Biochemist: The target is human RNA-binding protein 26 (RBM26), or a portion of it: TKLELRKVPPELNNISKLNEHFSRFGTLVNLQVAYNGDPEGALIQFATYEEAKKAISSTEAVLNNRFIKVYWHRE

The starting binder is an antibody Fv: VH: QVQLQESGAGLVKPSETLSLTCGVAGGSFSGYYWSWIRQPPGKGLEWIGEIYHSGSTNYNPSLKSRVTISVDTSKSQFSLKLSSVTAADTAVYYCARLGYSYLPSWGYFDYWGQGTLVTVSS VL: DIQMTQSPSILSASVGDRVTITCRASQSISSWLAWYQQKPGKAPTLVIYDASSLESGVPSRFSGTESGTEFTLTISSLQPDDFATYYCQQYDSYPLTFGQGTKLEIK

Structure prediction before any mutation:
């Protein structure tokens, strides 16, 4: 249910911007900016797997930046 | 089979605005990014910018102050305006579609127009 | 901006030769690199994407490999149709940038 973002420009790496984009795919239960000490990283957690799957499968660019990378998070 | 075709004036005076249109046929316009790329005679390629079918744009910072890319989804067309041109803007201008691969790695160009030479001269 | 440096600038080769063209990125770009072929007076055409994936319709004699920030396009047995200029292009970050080109000539 967790997605990890990489290469988020620091000026866009904030809760308001990320919530605006990702809430379209489902209910967010966790959202962390500057994840794991990376100013360009973020963690997005949806309530369900299906919501996370919709988000990672979308062709729409995160925050209008096609180079922001979205991965399934692995502990 | 997607086909892209550039059109517009091939001669532009210095300080004026270069204006080109790209028509897209033979495939879906929606769901893709569309780009302009230029190549000065005998030189390499420079990415100008891109537009998503929704109208969202990203521009090369080196040109951002002078570039406008727009889209008309109903006509399957997108356009380029480059203001305040100089001789340095003389180039073959290509329109192109961004292909995509598995997330997160799309950004290469799978279909290109034939290109149109625009000369900036008095 | 990520600089893409190609070598050699010009490569002379004969039909049947195995040739390699190299592209080096100024920083890590993962596998986000494409190769294009351009013939005189024509638009570029995609050959390789994601560093090593062959575009549909491209002959299997073309291949791509990567090692760190160095990327290589290989043509295993050069054919007459392969004489052209080749460009690499990174898509790891904005702005998209191209290498300066390698002209592959018949000799």
């Amino acid at each position: 249910t967790k997605l990890e973002l990489r290469k988020v420009p620091p000026e866009l790496n904030n809760i308001s911007k990320l919530n605006e984009h990702f809430s379209r795919f489902g209910t967010l239960v966790n959202l962390q900016v500057a994840y794991n000490g990376d100013p360009e990283g973020a963690l997005i957690q949806f309530a369900t797997y299906e919501e996370a799957k919709k988000a990672i499968s979308s062709t729409e660019a995160v925050l209008n930046n096609r180079f922001i990378k979205v991965y399934w998070h692995r502990e | 089979q997607v086909q892209l075709q550039e059109s517009g004036a091939g001669l532009v005076k210095p300080s004026e605005t270069l204006s080109l249109t790209c028509g897209v046929a033979g495939g879906s316009f929606s769901g893709y990014y569309w780009s302009w790329i230029r190549q000065p005679p005998g030189k390499g390629l420079e990415w100008i910018g891109e537009i998503y079918h929704s109208g969202s744009t990203n521009y090369n910072p080196s040109l951002k102050s002078r570039v406008t890319i727009s889209v008309d989804t109903s006509k399957s067309q997108f356009s380029l305006k480059l203001s305040s041109v100089t001789a340095a803007d003389t180039a073959v201008y290509y329109c192109a579609r961004l292909g995509y691969s598995y997330l997160p790695s799309w950004g290469y160009f799978d279909y290109w127009g034939q290109g149109t030479l625009v000369t900036v001269s008095s | 901006d990520i600089q893409m440096t190609q070598s050699p600038s010009i490569l002379s080769a004969s039909v049947g030769d195995r040739v390699t063209i190299t592209c080096r990125a100024s920083q890590s770009i993962s596998s986000w690199l494409a190769w294009y072929q351009q013939k005189p007076g024509k638009a570029p055409t995609l050959v390789i994407y994601d560093a090593s994936s062959l575009e549909s319709g491209v002959p299997s004699r073309f291949s791509g490999t990567e090692s760190g920030t160095e990327f290589t396009l290989t043509i295993s047995s050069l054919q007459p149709d392969d004489f052209a200029t080749y460009y690499c292009q990174q898509y790891d970050s904005y702005p998209l940038t191209f290498g300066q080109g390698t002209k592959l000539e018949i000799k």

Where is the site?

Structural biologist: It spans target loop residues Lys7, Glu40, Ala61 and Asn64 through Ile68, plus strand residues Lys69 through Tyr71. All structures and outcomes here are computed, with no experimental confirmation. HC and LC mark the binder's heavy and light chains, each numbered sequentially.

Biochemist: The first mutant is HC Ser54Arg + Leu103Phe, in CDR-H2 and CDR-H3. The start has no reliable pose, so the old contacts are unknown. Is it predicted to bind worse?

Structural biologist: No, better, and it becomes the incumbent. Its placement is still uncertain, so contacts cannot explain the gain.

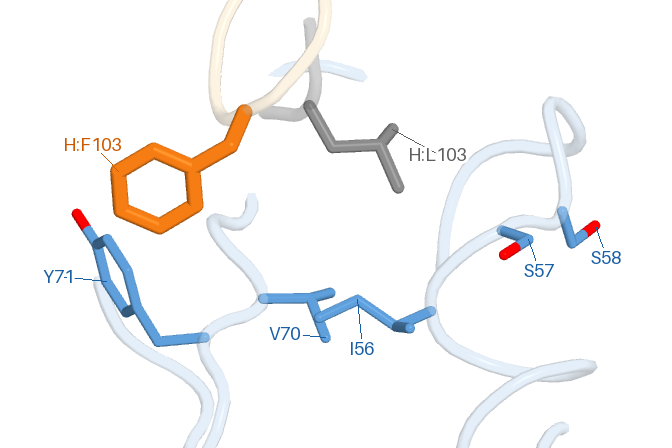
HC Leu103Phe, old side chain gray and new orange, with target Ile56, Val70 and Tyr71 in blue. Dashes in these pictures mark polar contacts in a single prediction; a bond that most other predictions lack is treated as absent in the text.

Biochemist: Would HC Arg54Ser + LC Gln27Arg, the latter in CDR-L1, loosen the modelled grip?

Structural biologist: Yes, slightly, so the incumbent stays. Neither design settles clearly enough to show why.

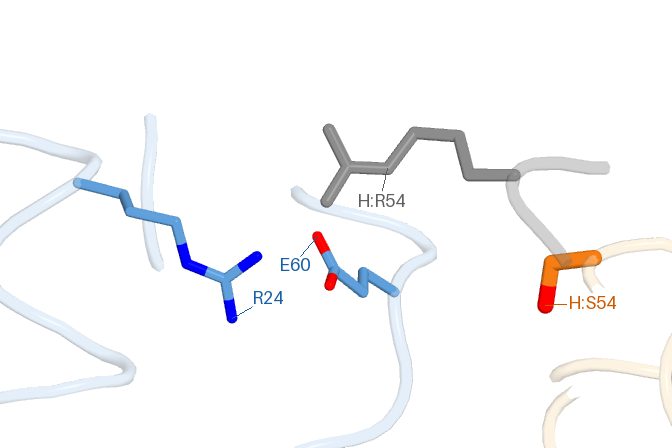
HC Arg54Ser with target Arg24 and Glu60.

Biochemist: Take HC Arg54Ser + Tyr108Ala + Tyr111Ile, which removes two CDR-H3 rings. Is the prediction better, worse or a tie?

Structural biologist: Worse. Without a dependable pose, I cannot divide the blame among the replacements.

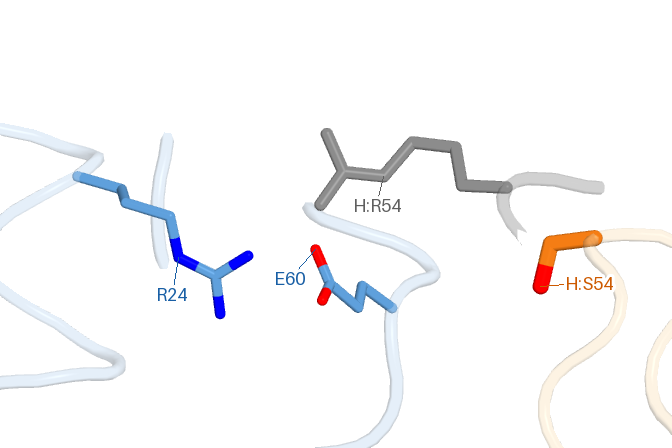
HC Arg54Ser, shown with target Arg24 and Glu60.

Biochemist: HC Arg54Ser + LC Asp50Glu also lengthens a CDR-L2 acid. Is it expected to hold on as well?

Structural biologist: No, less well, again without a clear pose. These three setbacks all remove HC Arg54, hinting that it helps here, though none isolates it.

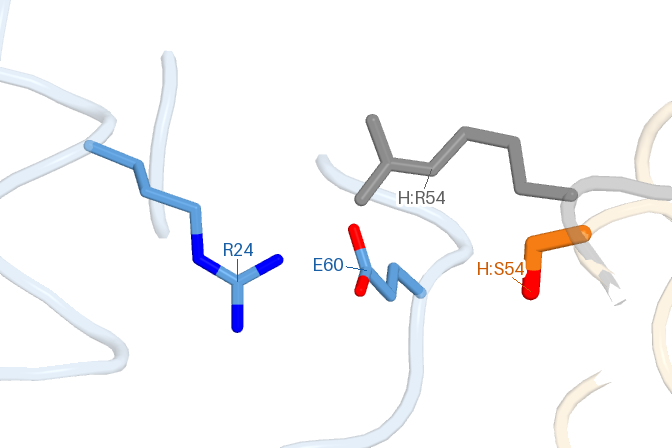
HC Arg54Ser alongside target Arg24 and Glu60.

Biochemist: Any predicted binding penalty from HC Phe103Tyr + LC Ser93Arg, in CDR-H3 and CDR-L3, where the old contacts are also unknown?

Structural biologist: None; it's a bonus, and this is the new incumbent. A pose emerges in which LC Arg93 forms a salt bridge with target Glu40, while HC Tyr103 has no stable partner. The charge pair may help fix the orientation.

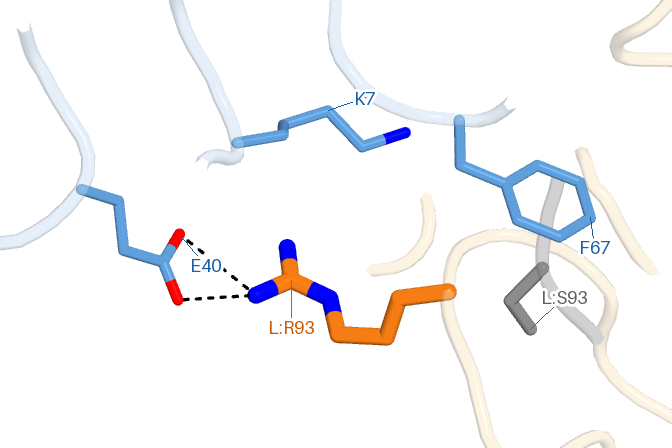
LC Ser93Arg with target Lys7, Glu40 and Phe67.

Biochemist: In CDR-H3, HC Leu98 grazes target Arg66, HC Pro104 and Trp106 make backbone hydrogen bonds to it, and the proline also rests against it. HC Tyr100 has no lasting contact. How would binding shift with HC Leu98Ser + Tyr100Phe + Pro104Thr + Trp106Thr?

Structural biologist: It is predicted to stay about level, so the incumbent remains. HC Ser98 and Ser105 hydrogen-bond to target Arg66, and HC Arg54 pairs with target Glu60. However, target Arg66 loses its bonds from HC position 104 and LC Tyr94, perhaps cancelling the gains.

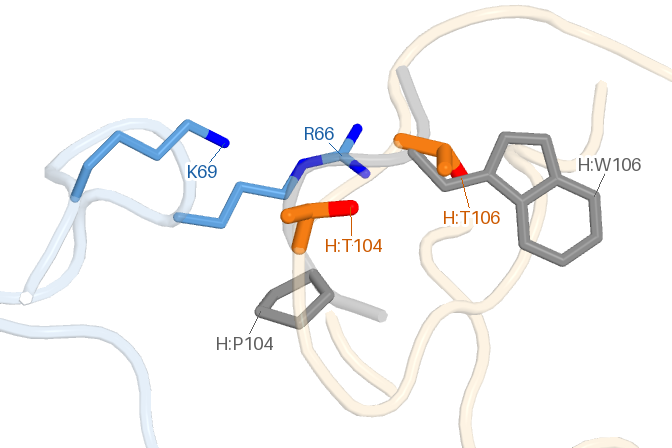
HC Pro104Thr + Trp106Thr with target Arg66 and Lys69, the old binder overlaid on the new pose.

Biochemist: HC Arg54Ser + Tyr103Phe replaces two residues without consistent contacts. Is it expected to bind worse?

Structural biologist: Yes, worse. Neither new residue engages, and HC Pro104 loses its hold on target Arg66, suggesting an indirect effect on the loop.

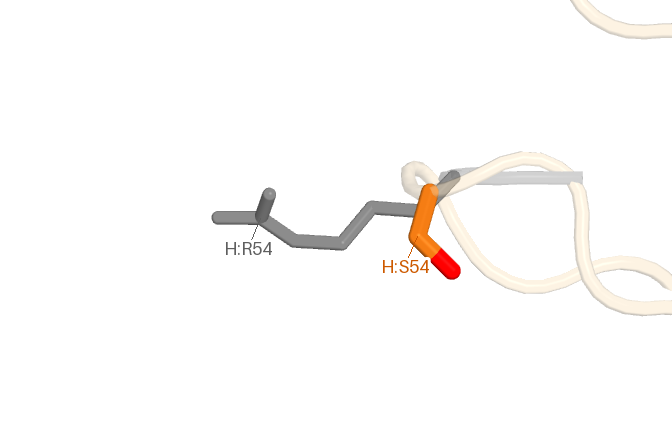
HC Arg54Ser, with no target residue near enough to draw.

Biochemist: HC Gly99 brushes target Arg66, HC Tyr100 is unengaged, and HC Trp106 bonds through its backbone. Would HC Gly99Pro + Tyr100Phe + Trp106Thr lose grip?

Structural biologist: No, the predicted grip stays about the same, and the mutant is not kept. The pose shifts, laying HC Phe100 against target Thr59, Ala61 and Arg66, while HC Thr106 retains the backbone bond. Losing the LC Arg93 bridge and the HC Pro104 contacts may offset that packing.

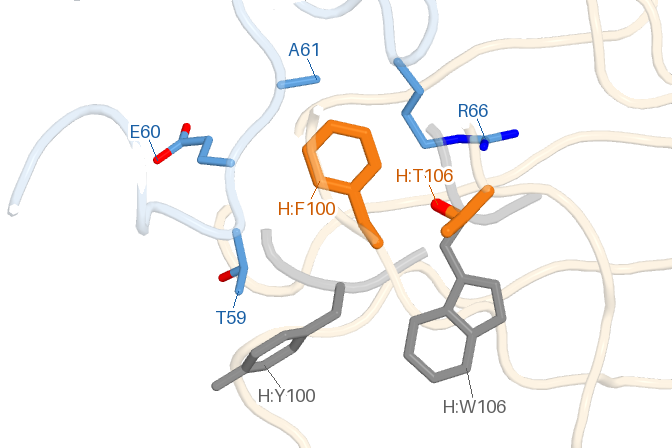
HC Tyr100Phe + Trp106Thr with target Thr59, Ala61 and Arg66, the old binder overlaid on the new pose.

Biochemist: HC Arg54Ser + HC Tyr103Phe + LC Arg93Ser replaces the two unengaged residues and the partner of target Glu40. Better, worse or tie?

Structural biologist: Far worse in the prediction, with no reliable pose left. The two HC replacements alone cost less, which singles out LC Arg93 as important, probably through its salt bridge.

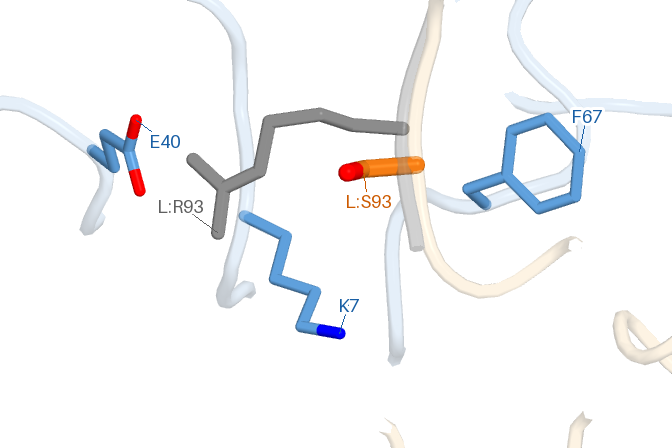
LC Arg93Ser with target Lys7, Glu40 and Phe67.

Biochemist: Consider HC Leu98Asn + HC Tyr100Phe + HC Ser105Asp + HC Trp106Thr + LC Asp50Lys. HC Ser105 skims target Arg66, Phe67 and Lys69, LC Asp50 has no regular partner, and the others sit as before. Does it hold on as well?

Structural biologist: Yes, and slightly better by prediction, making it the incumbent. HC Asn98 hydrogen-bonds to target Arg66 and HC Asp105 bridges to target Lys69, although HC Pro104 lets go. Polar partners plausibly suit these basic residues, but no replacement earns individual credit.

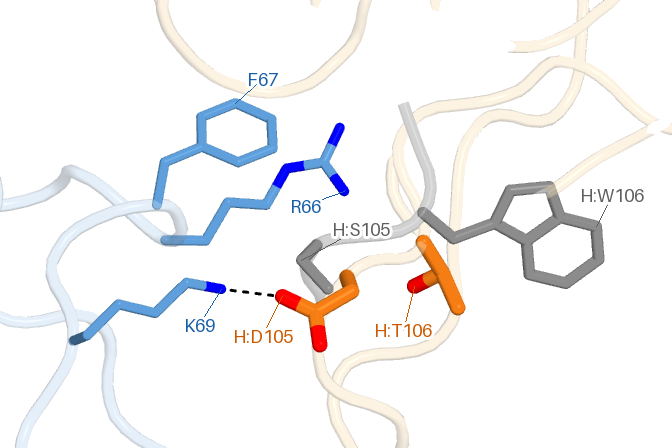
HC Ser105Asp + Trp106Thr with target Arg66, Phe67 and Lys69.

Biochemist: Any computed penalty from HC Asn98Ser + Pro104Thr + Tyr108Trp? Of these, only the asparagine now engages the target, at Arg66.

Structural biologist: None, and no bonus either, so the incumbent stands. HC Ser98 keeps the bond, the HC Thr104 backbone bonds to target Lys69, and HC Arg54 pairs with target Glu60. The HC Asp105 bridge disappears, possibly evening the trade.

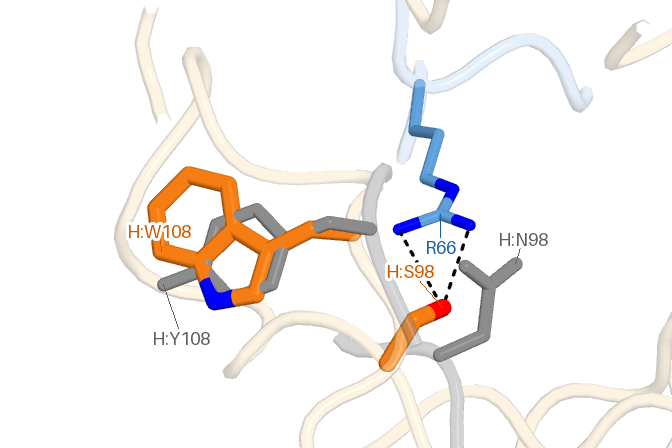
HC Asn98Ser + Tyr108Trp with target Arg66.

Biochemist: In CDR-L3, LC Tyr91 grazes target Phe67, LC Asp92 holds target Lys7 by a salt bridge and a backbone bond, and LC Arg93 pairs with target Glu40. How would LC Tyr91Phe + Asp92Gln + Arg93Val shift binding?

Structural biologist: It is predicted to weaken greatly, and the pose becomes uncertain. Removing both charges probably strips this loop of its anchors.

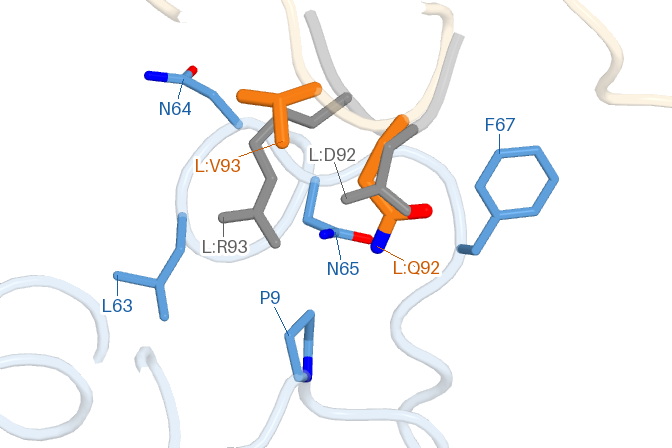
LC Asp92Gln + Arg93Val with target Pro9, Asn65 and Phe67, the old binder overlaid on the new pose.

Biochemist: HC Arg54 has no steady partner, and HC Asn98 bonds to target Arg66. Is HC Arg54Ser + Asn98Ser predicted to bind worse?

Structural biologist: No, about equally, and it is not carried forward. HC Ser98 preserves the bond, though HC Ser56 loses target Asn64 and HC Asp105 loses its bridge. HC Arg54 seems less important in this background.

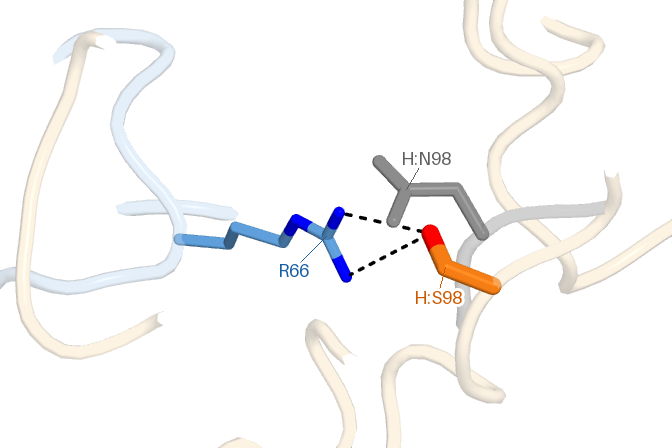
HC Asn98Ser with target Arg66.

Biochemist: HC Asn98Ser + LC Ser30Asp changes that same asparagine and an unengaged CDR-L1 serine. Would it lose grip?

Structural biologist: No, the modelled grip tightens, giving a new incumbent. HC Ser98 bonds to target Arg66, and LC Asp30 bridges to target Lys7, against which LC Asp92 trades its backbone bond for packing. A second acid beside that lysine is the likely benefit, though it is not tested alone.

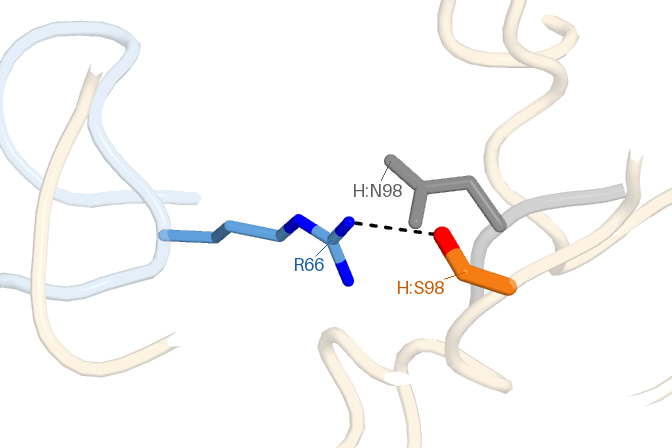
HC Asn98Ser beside target Arg66.

Biochemist: HC Gly99 lightly touches target Arg66, and HC Pro104 lacks a stable contact. Is HC Gly99Pro + Pro104Thr better, worse or a tie?

Structural biologist: A predicted tie, so the incumbent stays. Both new residues only brush the target. Gains at target Thr59, Glu60 and Asn64 may be balanced by losing the LC Asp30 bridge.

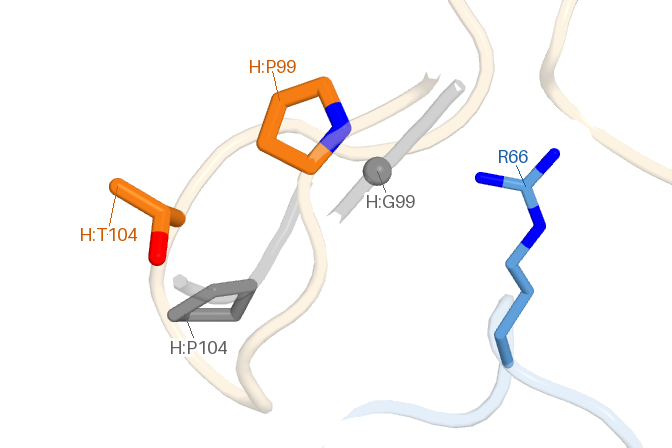
HC Gly99Pro + Pro104Thr with target Arg66.

Biochemist: HC Tyr108 makes no lasting target contact. Does HC Tyr108Trp alone hold on as well?

Structural biologist: Yes, slightly better in the prediction, and it becomes the incumbent. The tryptophan is also unengaged, but HC Tyr103 now hydrogen-bonds to the target Val70 backbone, and HC Thr106 to target Arg66. The larger ring may help position CDR-H3.

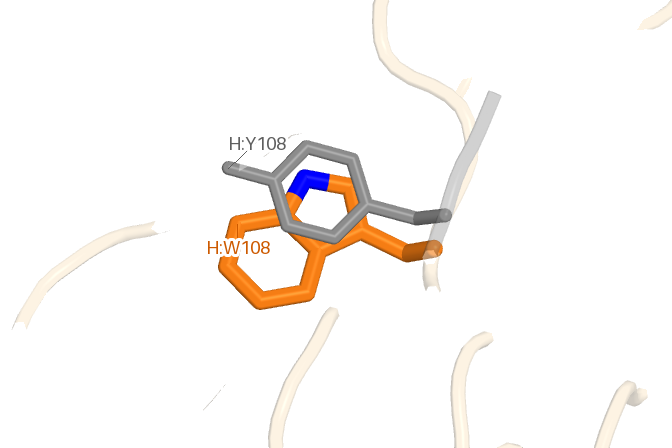
HC Tyr108Trp, with no target residue near enough to draw.

Biochemist: Now HC Pro104 rests against target Lys69, while HC Gly99 is unengaged. Any expected penalty from HC Gly99Pro + Pro104Thr here?

Structural biologist: None, but no bonus, so it is not kept. HC Pro99 grazes target Arg66, and HC Thr104 finds no partner. The pose shifts, gaining target Thr59 and Glu60 while giving up contacts at target Val70 and Lys7, apparently another even exchange.

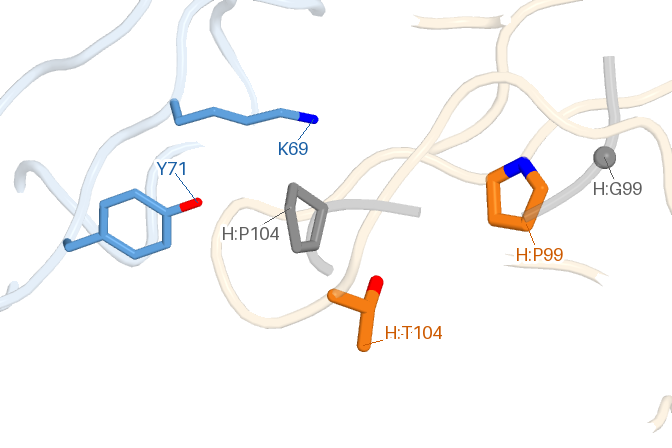
HC Gly99Pro + Pro104Thr with target Lys69 and Tyr71.

Biochemist: HC Glu50 in CDR-H2 bridges to target Arg66, and LC Tyr94 in CDR-L3 lies against target Asn65 and Phe67. How would HC Glu50Trp + LC Tyr94Glu shift binding?

Structural biologist: It is predicted to weaken sharply, leaving no trustworthy pose. A bulky ring replaces a charge partner and an acid replaces a packing ring; either or both could be responsible.

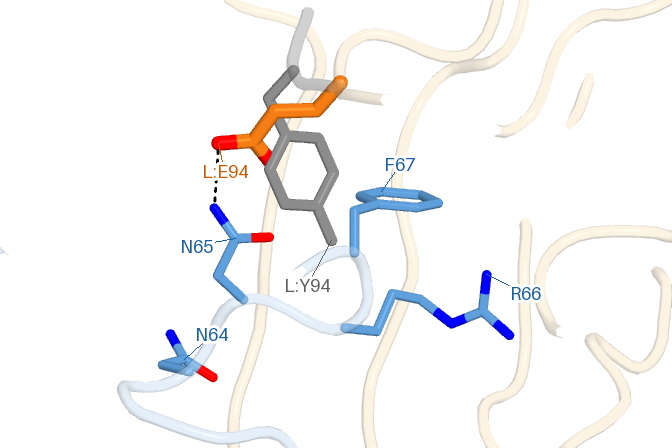
LC Tyr94Glu with target Asn64, Asn65, Arg66 and Phe67.

Biochemist: Which design is best overall?

Structural biologist: The incumbent that gains HC Tyr108Trp. It is predicted to be far better than the start, with moderate confidence in its interface. It carries HC Ser54Arg + Leu98Ser + Tyr100Phe + Leu103Tyr + Ser105Asp + Trp106Thr + Tyr108Trp and LC Ser30Asp + Asp50Lys + Ser93Arg.

Its sequence is: VH: QVQLQESGAGLVKPSETLSLTCGVAGGSFSGYYWSWIRQPPGKGLEWIGEIYHRGSTNYNPSLKSRVTISVDTSKSQFSLKLSSVTAADTAVYYCARSGFSYYPDTGWFDYWGQGTLVTVSS VL: DIQMTQSPSILSASVGDRVTITCRASQSIDSWLAWYQQKPGKAPTLVIYKASSLESGVPSRFSGTESGTEFTLTISSLQPDDFATYYCQQYDRYPLTFGQGTKLEIK

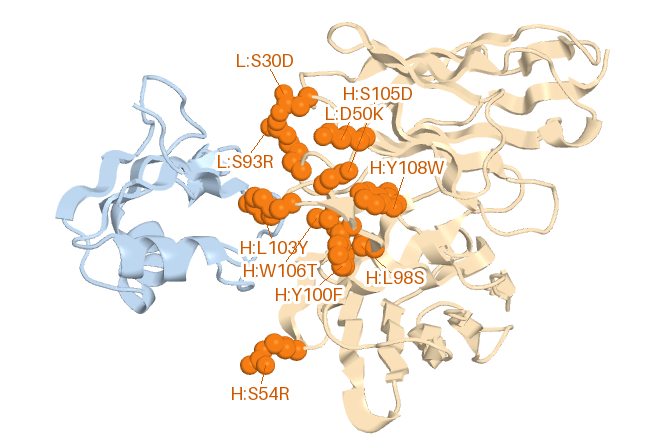
The final complex, target pale blue and binder pale orange, with side chains that differ from the start as orange spheres.

Biochemist: What does this target want from a binder?

Structural biologist: The predictions favor matched charges: arginine at LC 93 for target Glu40, and acids at LC 30 and 92 for target Lys7. Around target Arg66, they favor an acid at HC 50, small hydrogen-bonding side chains at HC 98 and 106, and the ring of HC Tyr33.

Packing completes the modelled interface, with LC Tyr94 and Leu96 on target Phe67, and LC Trp32 and HC Pro104 on target Lys69. HC Thr57 and Asn58 hydrogen-bond to target Asn64, and HC Tyr103 to target Val70, while tryptophan at HC 108 seems to help a little, indirectly.

The predictions argue against neutralizing the CDR-L3 charges or replacing HC Glu50 and LC Tyr94 together with unlike chemistry. Added contacts around target Thr59 and Glu60 bring no net gain in mutants that give up existing ones.